A minibinder for a bacterial DUF2318 domain-containing protein

The starting design is an 84-residue helical minibinder that rests its third and fourth helices against the target, a bacterial DUF2318 domain-containing protein.

Target sequence: MNASGNNPASTPVATNPAPDGTEARDVRIALSELSSTAKFFDYKLSDNKPVRFFVIKSSDGVYRAALDACDTCYHAKKGYHQQGDDMICNNCGLHFHSSQINEVHGGCNPVSLPRTIDGNQLVIKASELETRGRYF

Starting binder sequence: EYRYAGFSDEELLEMIQFFIDNPEEFEKVLEEAREKYGDDPMVESFRRAMKKAKDGDRDQRLGIMAHFLYYYGELAMRRYRARR

Co-folded model of the target and the binder:
Amino acid sequence: MNASGNNPASTPVATNPAPDGTEARDVRIALSELSSTAKFFDYKLSDNKPVRFFVIKSSDGVYRAALDACDTCYHAKKGYHQQGDDMICNNCGLHFHSSQINEVHGGCNPVSLPRTIDGNQLVIKASELETRGRYF
Amino acid sequence: EYRYAGFSDEELLEMIQFFIDNPEEFEKVLEEAREKYGDDPMVESFRRAMKKAKDGDRDQRLGIMAHFLYYYGELAMRRYRARR
């Protein structure tokens, strides 16, 4: 309801060591939690800087991940909201079709977060988040 | 803060105002871009954004112009500077 770019609620990402010895700071999200509605997450970098990202299953069936920021509008700190299959920058108002996430880069396109599928989980390596702190 | 290619924020605002006031010049940039780079789905997004830009606040105008320059900066700058 905030006219200046009401950001969707986000889920804090747990960063505690995993009991099975996997990289403790990697993000692992059950695919069952993901849908065509973008889900937003907060992640704290190793220096405590907060980063916000989202994950969406685009209409082509692909699980996609991006920062809630872009190269051109990140300083406004307004992020994106979703309308149908589009992510819309809350600053400039440009529309970015969700199927373009991870495929089209630069400008106000949401900054790509490389991700993999491991069994029933989407995985984002901690290093990918650590290298993208400048947007926040 | 929104700077691109050496433009200050104030210069970016002047540039977007130029395209707001001269929509044919904006369309010429898009046409030239299509000829040079091929079709791009962002063209319709830019048209939609430019229609809203004249009622947009400072930050919206800066963001639109910065992204437009990111895609078509050389073409846009040439037309803006030639019209001065």

All structures and binding outcomes here come from computation, and none from experiment.

The binder's helix 3 lies along the target strand running from G93 to F96. Binder F46 and A49 pack on target L94, and M42 on F96, while S45 hydrogen bonds to the backbone of target H95 and R48 both packs on and hydrogen bonds to that histidine. Helix 4 mostly meets the neighbouring target loops: D59 makes a backbone hydrogen bond to N91, I64 rests on C92, A66 on T72, and Y70 on G106 and G107. Binder H67 spans both regions, touching L94, F96, G107 and C108 and hydrogen bonding to the C108 backbone.

Each round makes substitutions in the template, meaning the best design so far, and is judged against it.

What happens when A49V/Y70F changes helices 3 and 4 together? The design ranks higher and becomes the template. V49 keeps alanine's contact with target L94 and also reaches G93, while F70 covers target G106 and G107 as tyrosine did. Binder H67 gains T72 and C92 but loses F96, and A66 leaves T72. The extra nonpolar bulk of valine may fill space against the strand, but with both substitutions made at once, neither can be given the credit.

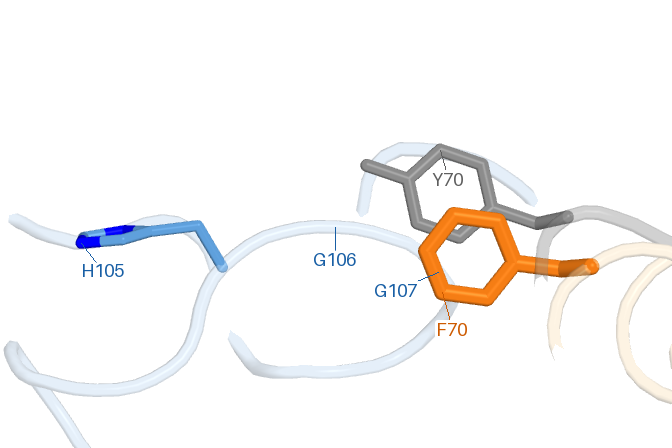
Y70F beside target H105, G106 and G107, with the old side chain in gray, the new one in orange and target residues in blue. Each close-up shows one of several predicted models, with close polar atoms joined by dashes; a bond that most other predictions lack is treated as absent in the text.

How does I64M, in helix 4, fare? It ranks far lower, and I64 stays. Isoleucine packs on target C92, whereas the methionine variant has no reliable placement on the target. Both side chains are hydrophobic, so the likely difference is shape: a compact, branched residue may fit where a longer, flexible one does not.

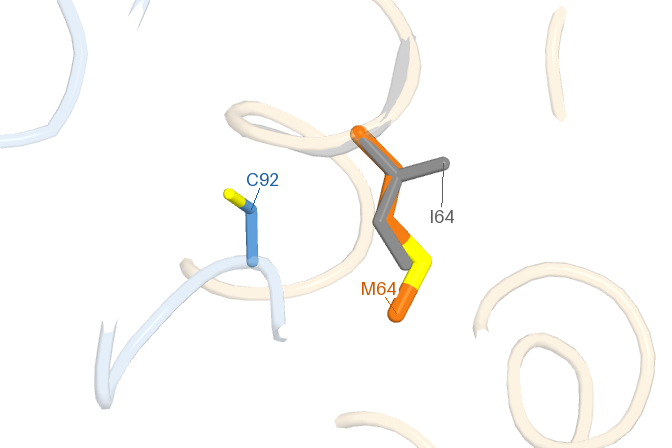
I64M shown with target C92.

What does D59S do earlier in the same helix? It is predicted to destabilize the complex greatly and is dropped. In the template, D59 packs on target A76 and makes a backbone hydrogen bond to N91. With serine, the binder's position is too uncertain to assign contacts. Aspartate's greater reach may matter, as may its negative charge in a site that includes target K78, though neither explanation is established.

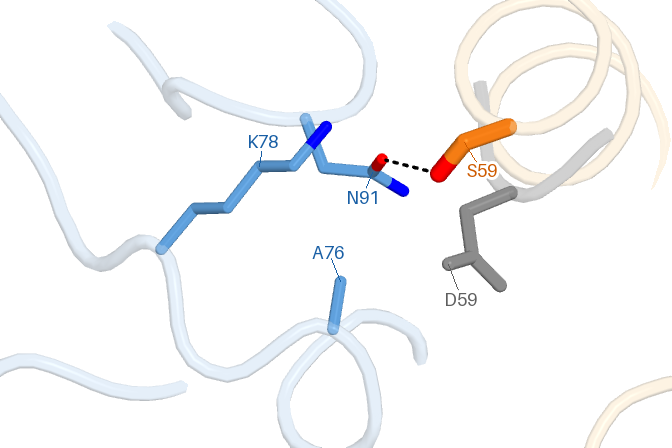
D59S with target A76, K78 and N91.

What follows from F46L in helix 3? The ranking is about the same, so the template keeps F46. Leucine packs on target L94 just as phenylalanine does, which suggests that this contact calls for a nonpolar surface without requiring an aromatic ring.

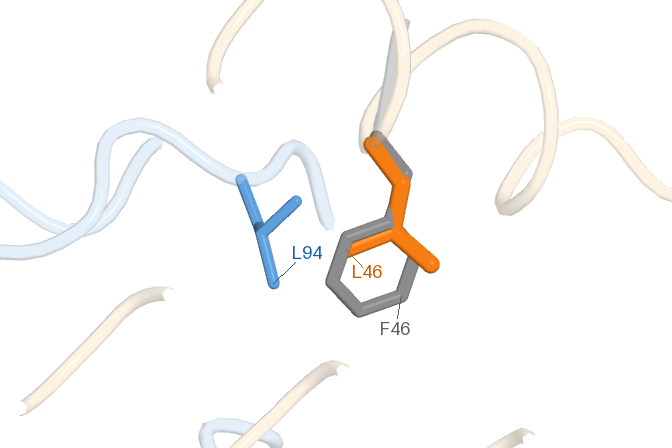
F46L next to target L94.

What is the effect of S45A, one position away? The modelled interface deteriorates sharply, and the substitution is discarded. S45 packs on target L94 and hydrogen bonds to the H95 backbone, while alanine, lacking the hydroxyl, only grazes L94. Binder M42 also loses L94 and F96, and R48 loses its hydrogen bond to H95. A polar side chain here probably helps hold this stretch of helix 3 against the strand.

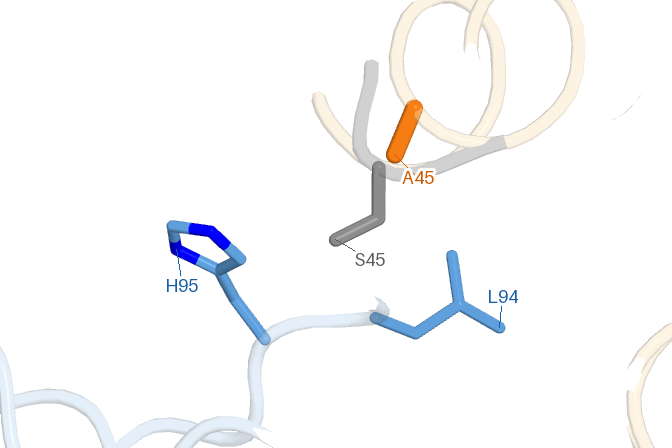
S45A with target L94 and H95.

Where does F70I, in helix 4, leave the design? It ranks higher, and I70 is carried forward. The phenylalanine ring lies on target G106 and G107, whereas isoleucine makes only light contact with T72 and G107. The contacts do not explain the gain, since the higher-ranked residue touches the target less.

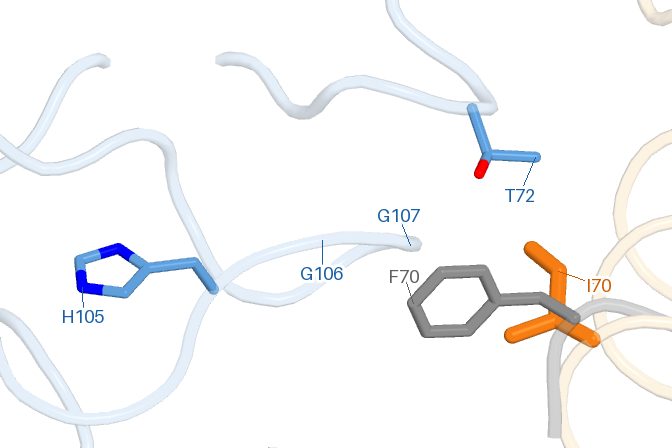
F70I among target T72, H105, G106 and G107.

How does helix 3 respond to S45N? This substitution is predicted to stabilize the complex and joins the template. In the model carrying I70, S45 packs on target L94 but no longer shows its hydrogen bond. N45 packs on both L94 and H95 and hydrogen bonds to the H95 backbone. The longer amide side chain plausibly reaches the strand more readily than serine's hydroxyl, which fits the large setback with alanine, whose side chain cannot form such a bond.

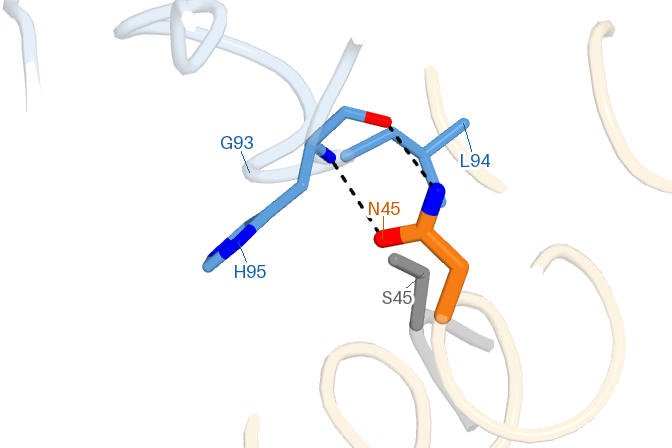
S45N alongside target G93, L94 and H95.

With N45 in place, what does I70F do? The design ranks lower, so I70 remains. Isoleucine's light touch on target T72 and G107 gives way to ring packing on G106 and G107. Binder H67 gains a hydrogen bond to T72 and Y71 gains one to N109, while binder Y2 loses its packing on C73. These additions bring no net benefit, a reminder that new contacts need not improve a design.

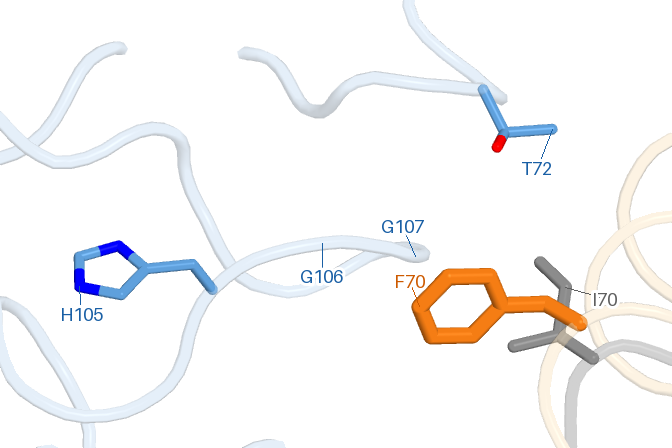
I70F with target T72, H105, G106 and G107.

What comes of Y71T, the next position along helix 4? The modelled interface improves, and T71 enters the template. Y71 only brushes target F96 and N109, and threonine has no persistent contact with the target. The change shows up in its neighbours: binder H67 leaves T72 and C92 and packs on F96, while A66 regains T72. Removing a bulky ring that contributes little may let helix 4 settle more comfortably.

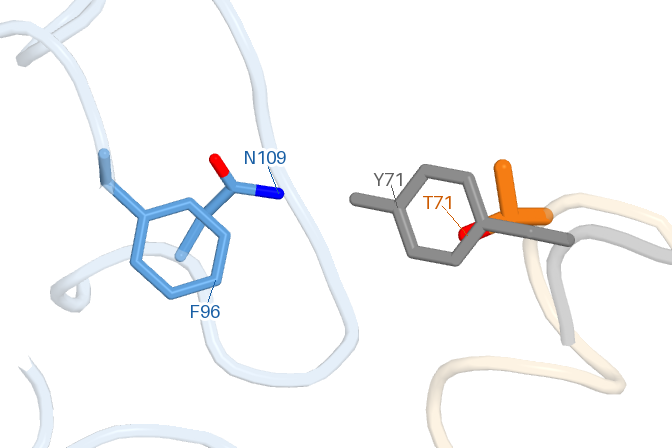
Y71T near target F96 and N109.

How does I70F behave beside T71? The ranking is essentially unchanged, and I70 is retained. As before, phenylalanine packs on target G106 and G107, where isoleucine just skims T72 and G107. The disadvantage seen beside Y71 is absent, so the preference at position 70 appears to depend on its neighbour. Two adjacent rings may crowd this part of the interface, although the contacts do not show that directly.

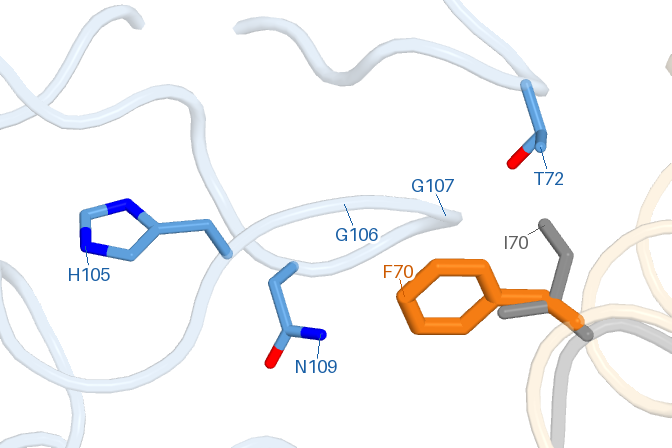
I70F with target T72, H105, G106, G107 and N109.

What does E24D, in helix 2, bring? It leaves the ranking about level and is not adopted. Neither glutamate nor aspartate keeps any contact with the target. Shortening a side chain away from the interface, with its charge preserved, would be expected to matter little.

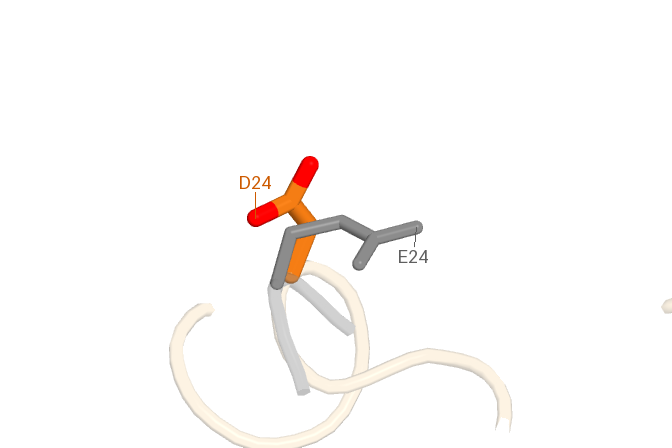
E24D, with no target residue close enough to draw.

How does F46L fare in the template that now carries N45, I70 and T71? Again there is no appreciable change in rank, and F46 stays. This time leucine makes only slight contact with target L94, against which phenylalanine packs, and binder R3 gains a hydrogen bond to target H75. The two changes might offset each other, or both might be minor.

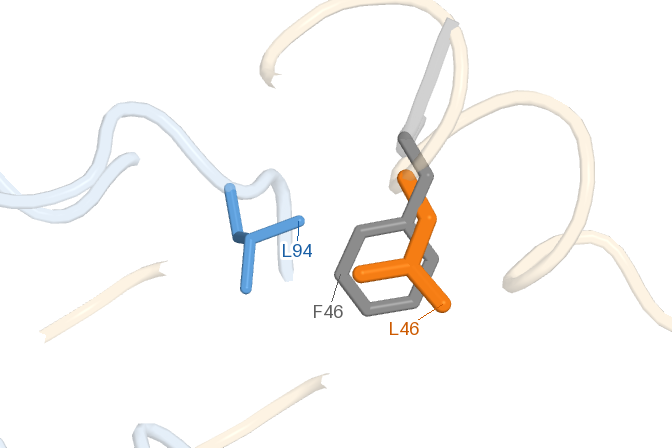
F46L shown against target L94.

What about E1Q, at the binder's N-terminus? The design ranks much like the template, which keeps E1. Glutamate has no lasting target contact, while the glutamine variant makes a backbone hydrogen bond to target H75. Chain ends tend to be mobile, so a bond formed here may be worth little.

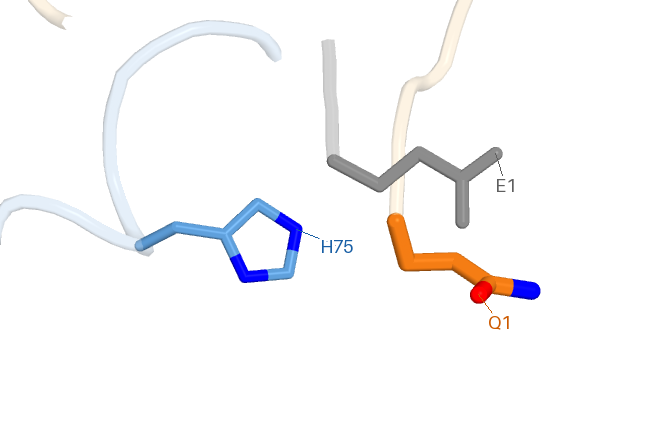
E1Q with target H75.

What happens with I64W in helix 4? The complex is predicted to be strongly destabilized, and I64 is kept. Tryptophan packs on target L94 in place of isoleucine's partner, C92. The large ring probably cannot fit the space that isoleucine occupies. Together with the methionine result, this suggests that hydrophobicity is not enough here and that size and branching matter.

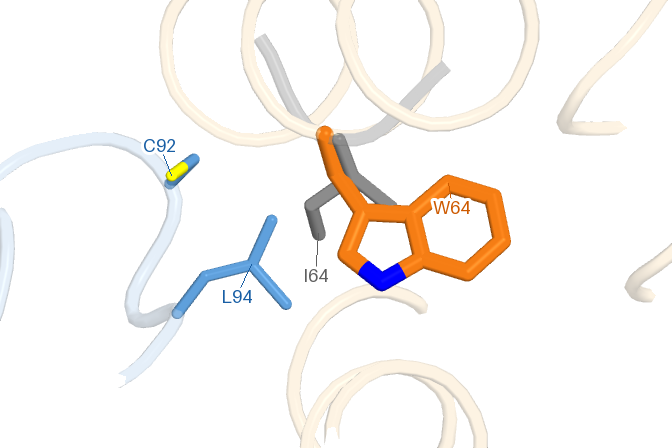
I64W with target C92 and L94.

How does Y2I, in the N-terminal loop, compare? Its rank is about the same, and it is not carried forward. Y2 packs on target T72, and isoleucine loses that contact without finding a steady replacement. The tyrosine contact therefore seems dispensable.

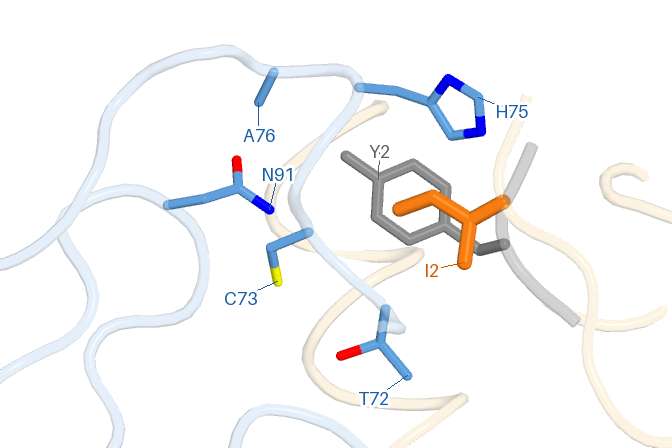
Y2I with target T72, C73, H75, A76 and N91.

What is the result of F46Y in helix 3? The modelled interface deteriorates, so F46 remains. Both rings pack on target L94, and that contact alone does not account for the loss. Since leucine is tolerated, one reasonable inference is that tyrosine's hydroxyl adds unwelcome polarity or length in a nonpolar spot.

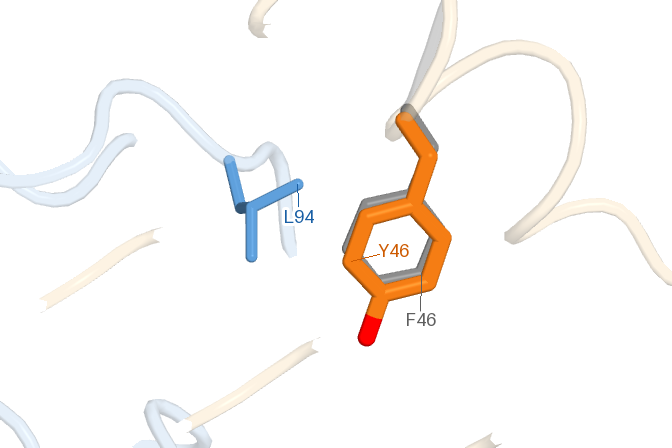
F46Y beside target L94.

What does Y2F do in the N-terminal loop? The ranking holds roughly steady, and Y2 stays. Phenylalanine makes only a glancing contact with target T72, on which tyrosine packs. As with isoleucine, loosening this contact has little apparent cost.

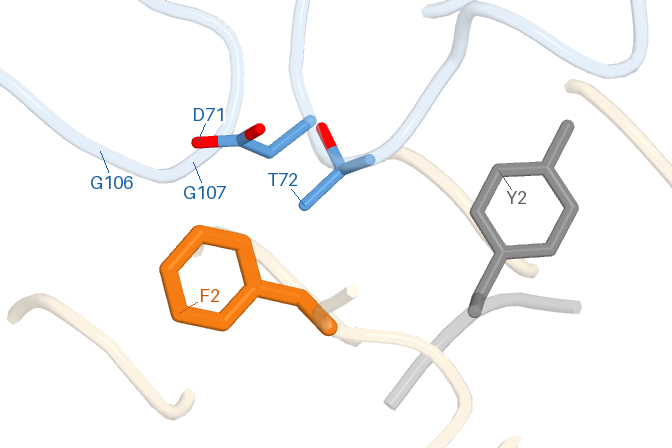
Y2F with target D71, T72, G106 and G107, the old binder laid onto the new pose.

The best design overall is the template set by Y71T, which differs from the start by S45N/A49V/Y70I/Y71T. It ranks far higher than the starting design, and its interface is predicted with confidence.

Final binder sequence: EYRYAGFSDEELLEMIQFFIDNPEEFEKVLEEAREKYGDDPMVENFRRVMKKAKDGDRDQRLGIMAHFLITYGELAMRRYRARR

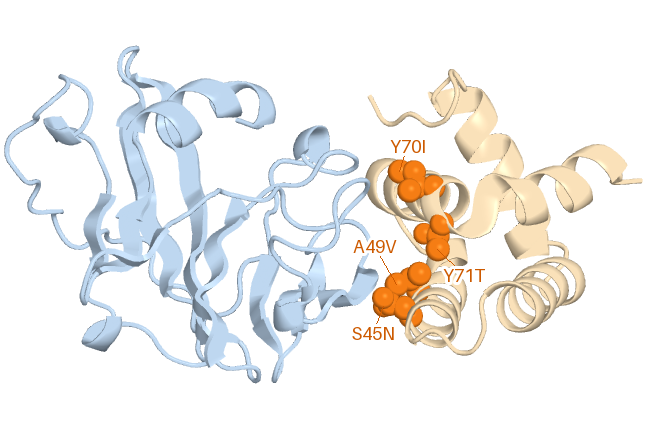
The whole final complex, with the target in pale blue, the binder in pale orange and the side chains that differ from the start as orange spheres.

Against this target, the predictions favor a binder that covers target L94 with nonpolar side chains and hydrogen bonds to the backbone beside it. In the final model, binder M42, F46 and V49 gather on L94, with V49 also reaching G93, though the valine's benefit is never tested alone. Position 46 takes phenylalanine or leucine. Position 45 does best with asparagine, whose amide can reach the backbone of target H95, while binder R48 packs on that histidine.

On helix 4, the predictions favor compact, branched isoleucine at 64 against target C92, and aspartate at 59 by target A76 and N91. Binder Q60 also makes a backbone hydrogen bond to N91, D57 in the preceding loop forms a salt bridge with target K78, and A66 rests on T72. Binder H67 joins target L94 and F96 to the loop at G107 and C108, hydrogen bonding to the C108 backbone. These last contacts are modelled but not probed by substitution. Position 71 does better with a small threonine than with tyrosine, and with T71 present, position 70 accepts isoleucine or phenylalanine. The substitutions tried at 1, 2 and 24 make little difference.

The largest predicted penalties come from alanine at 45, serine at 59, and methionine or tryptophan at 64. Tyrosine at 46 and the pairing of F70 with Y71 are also best avoided.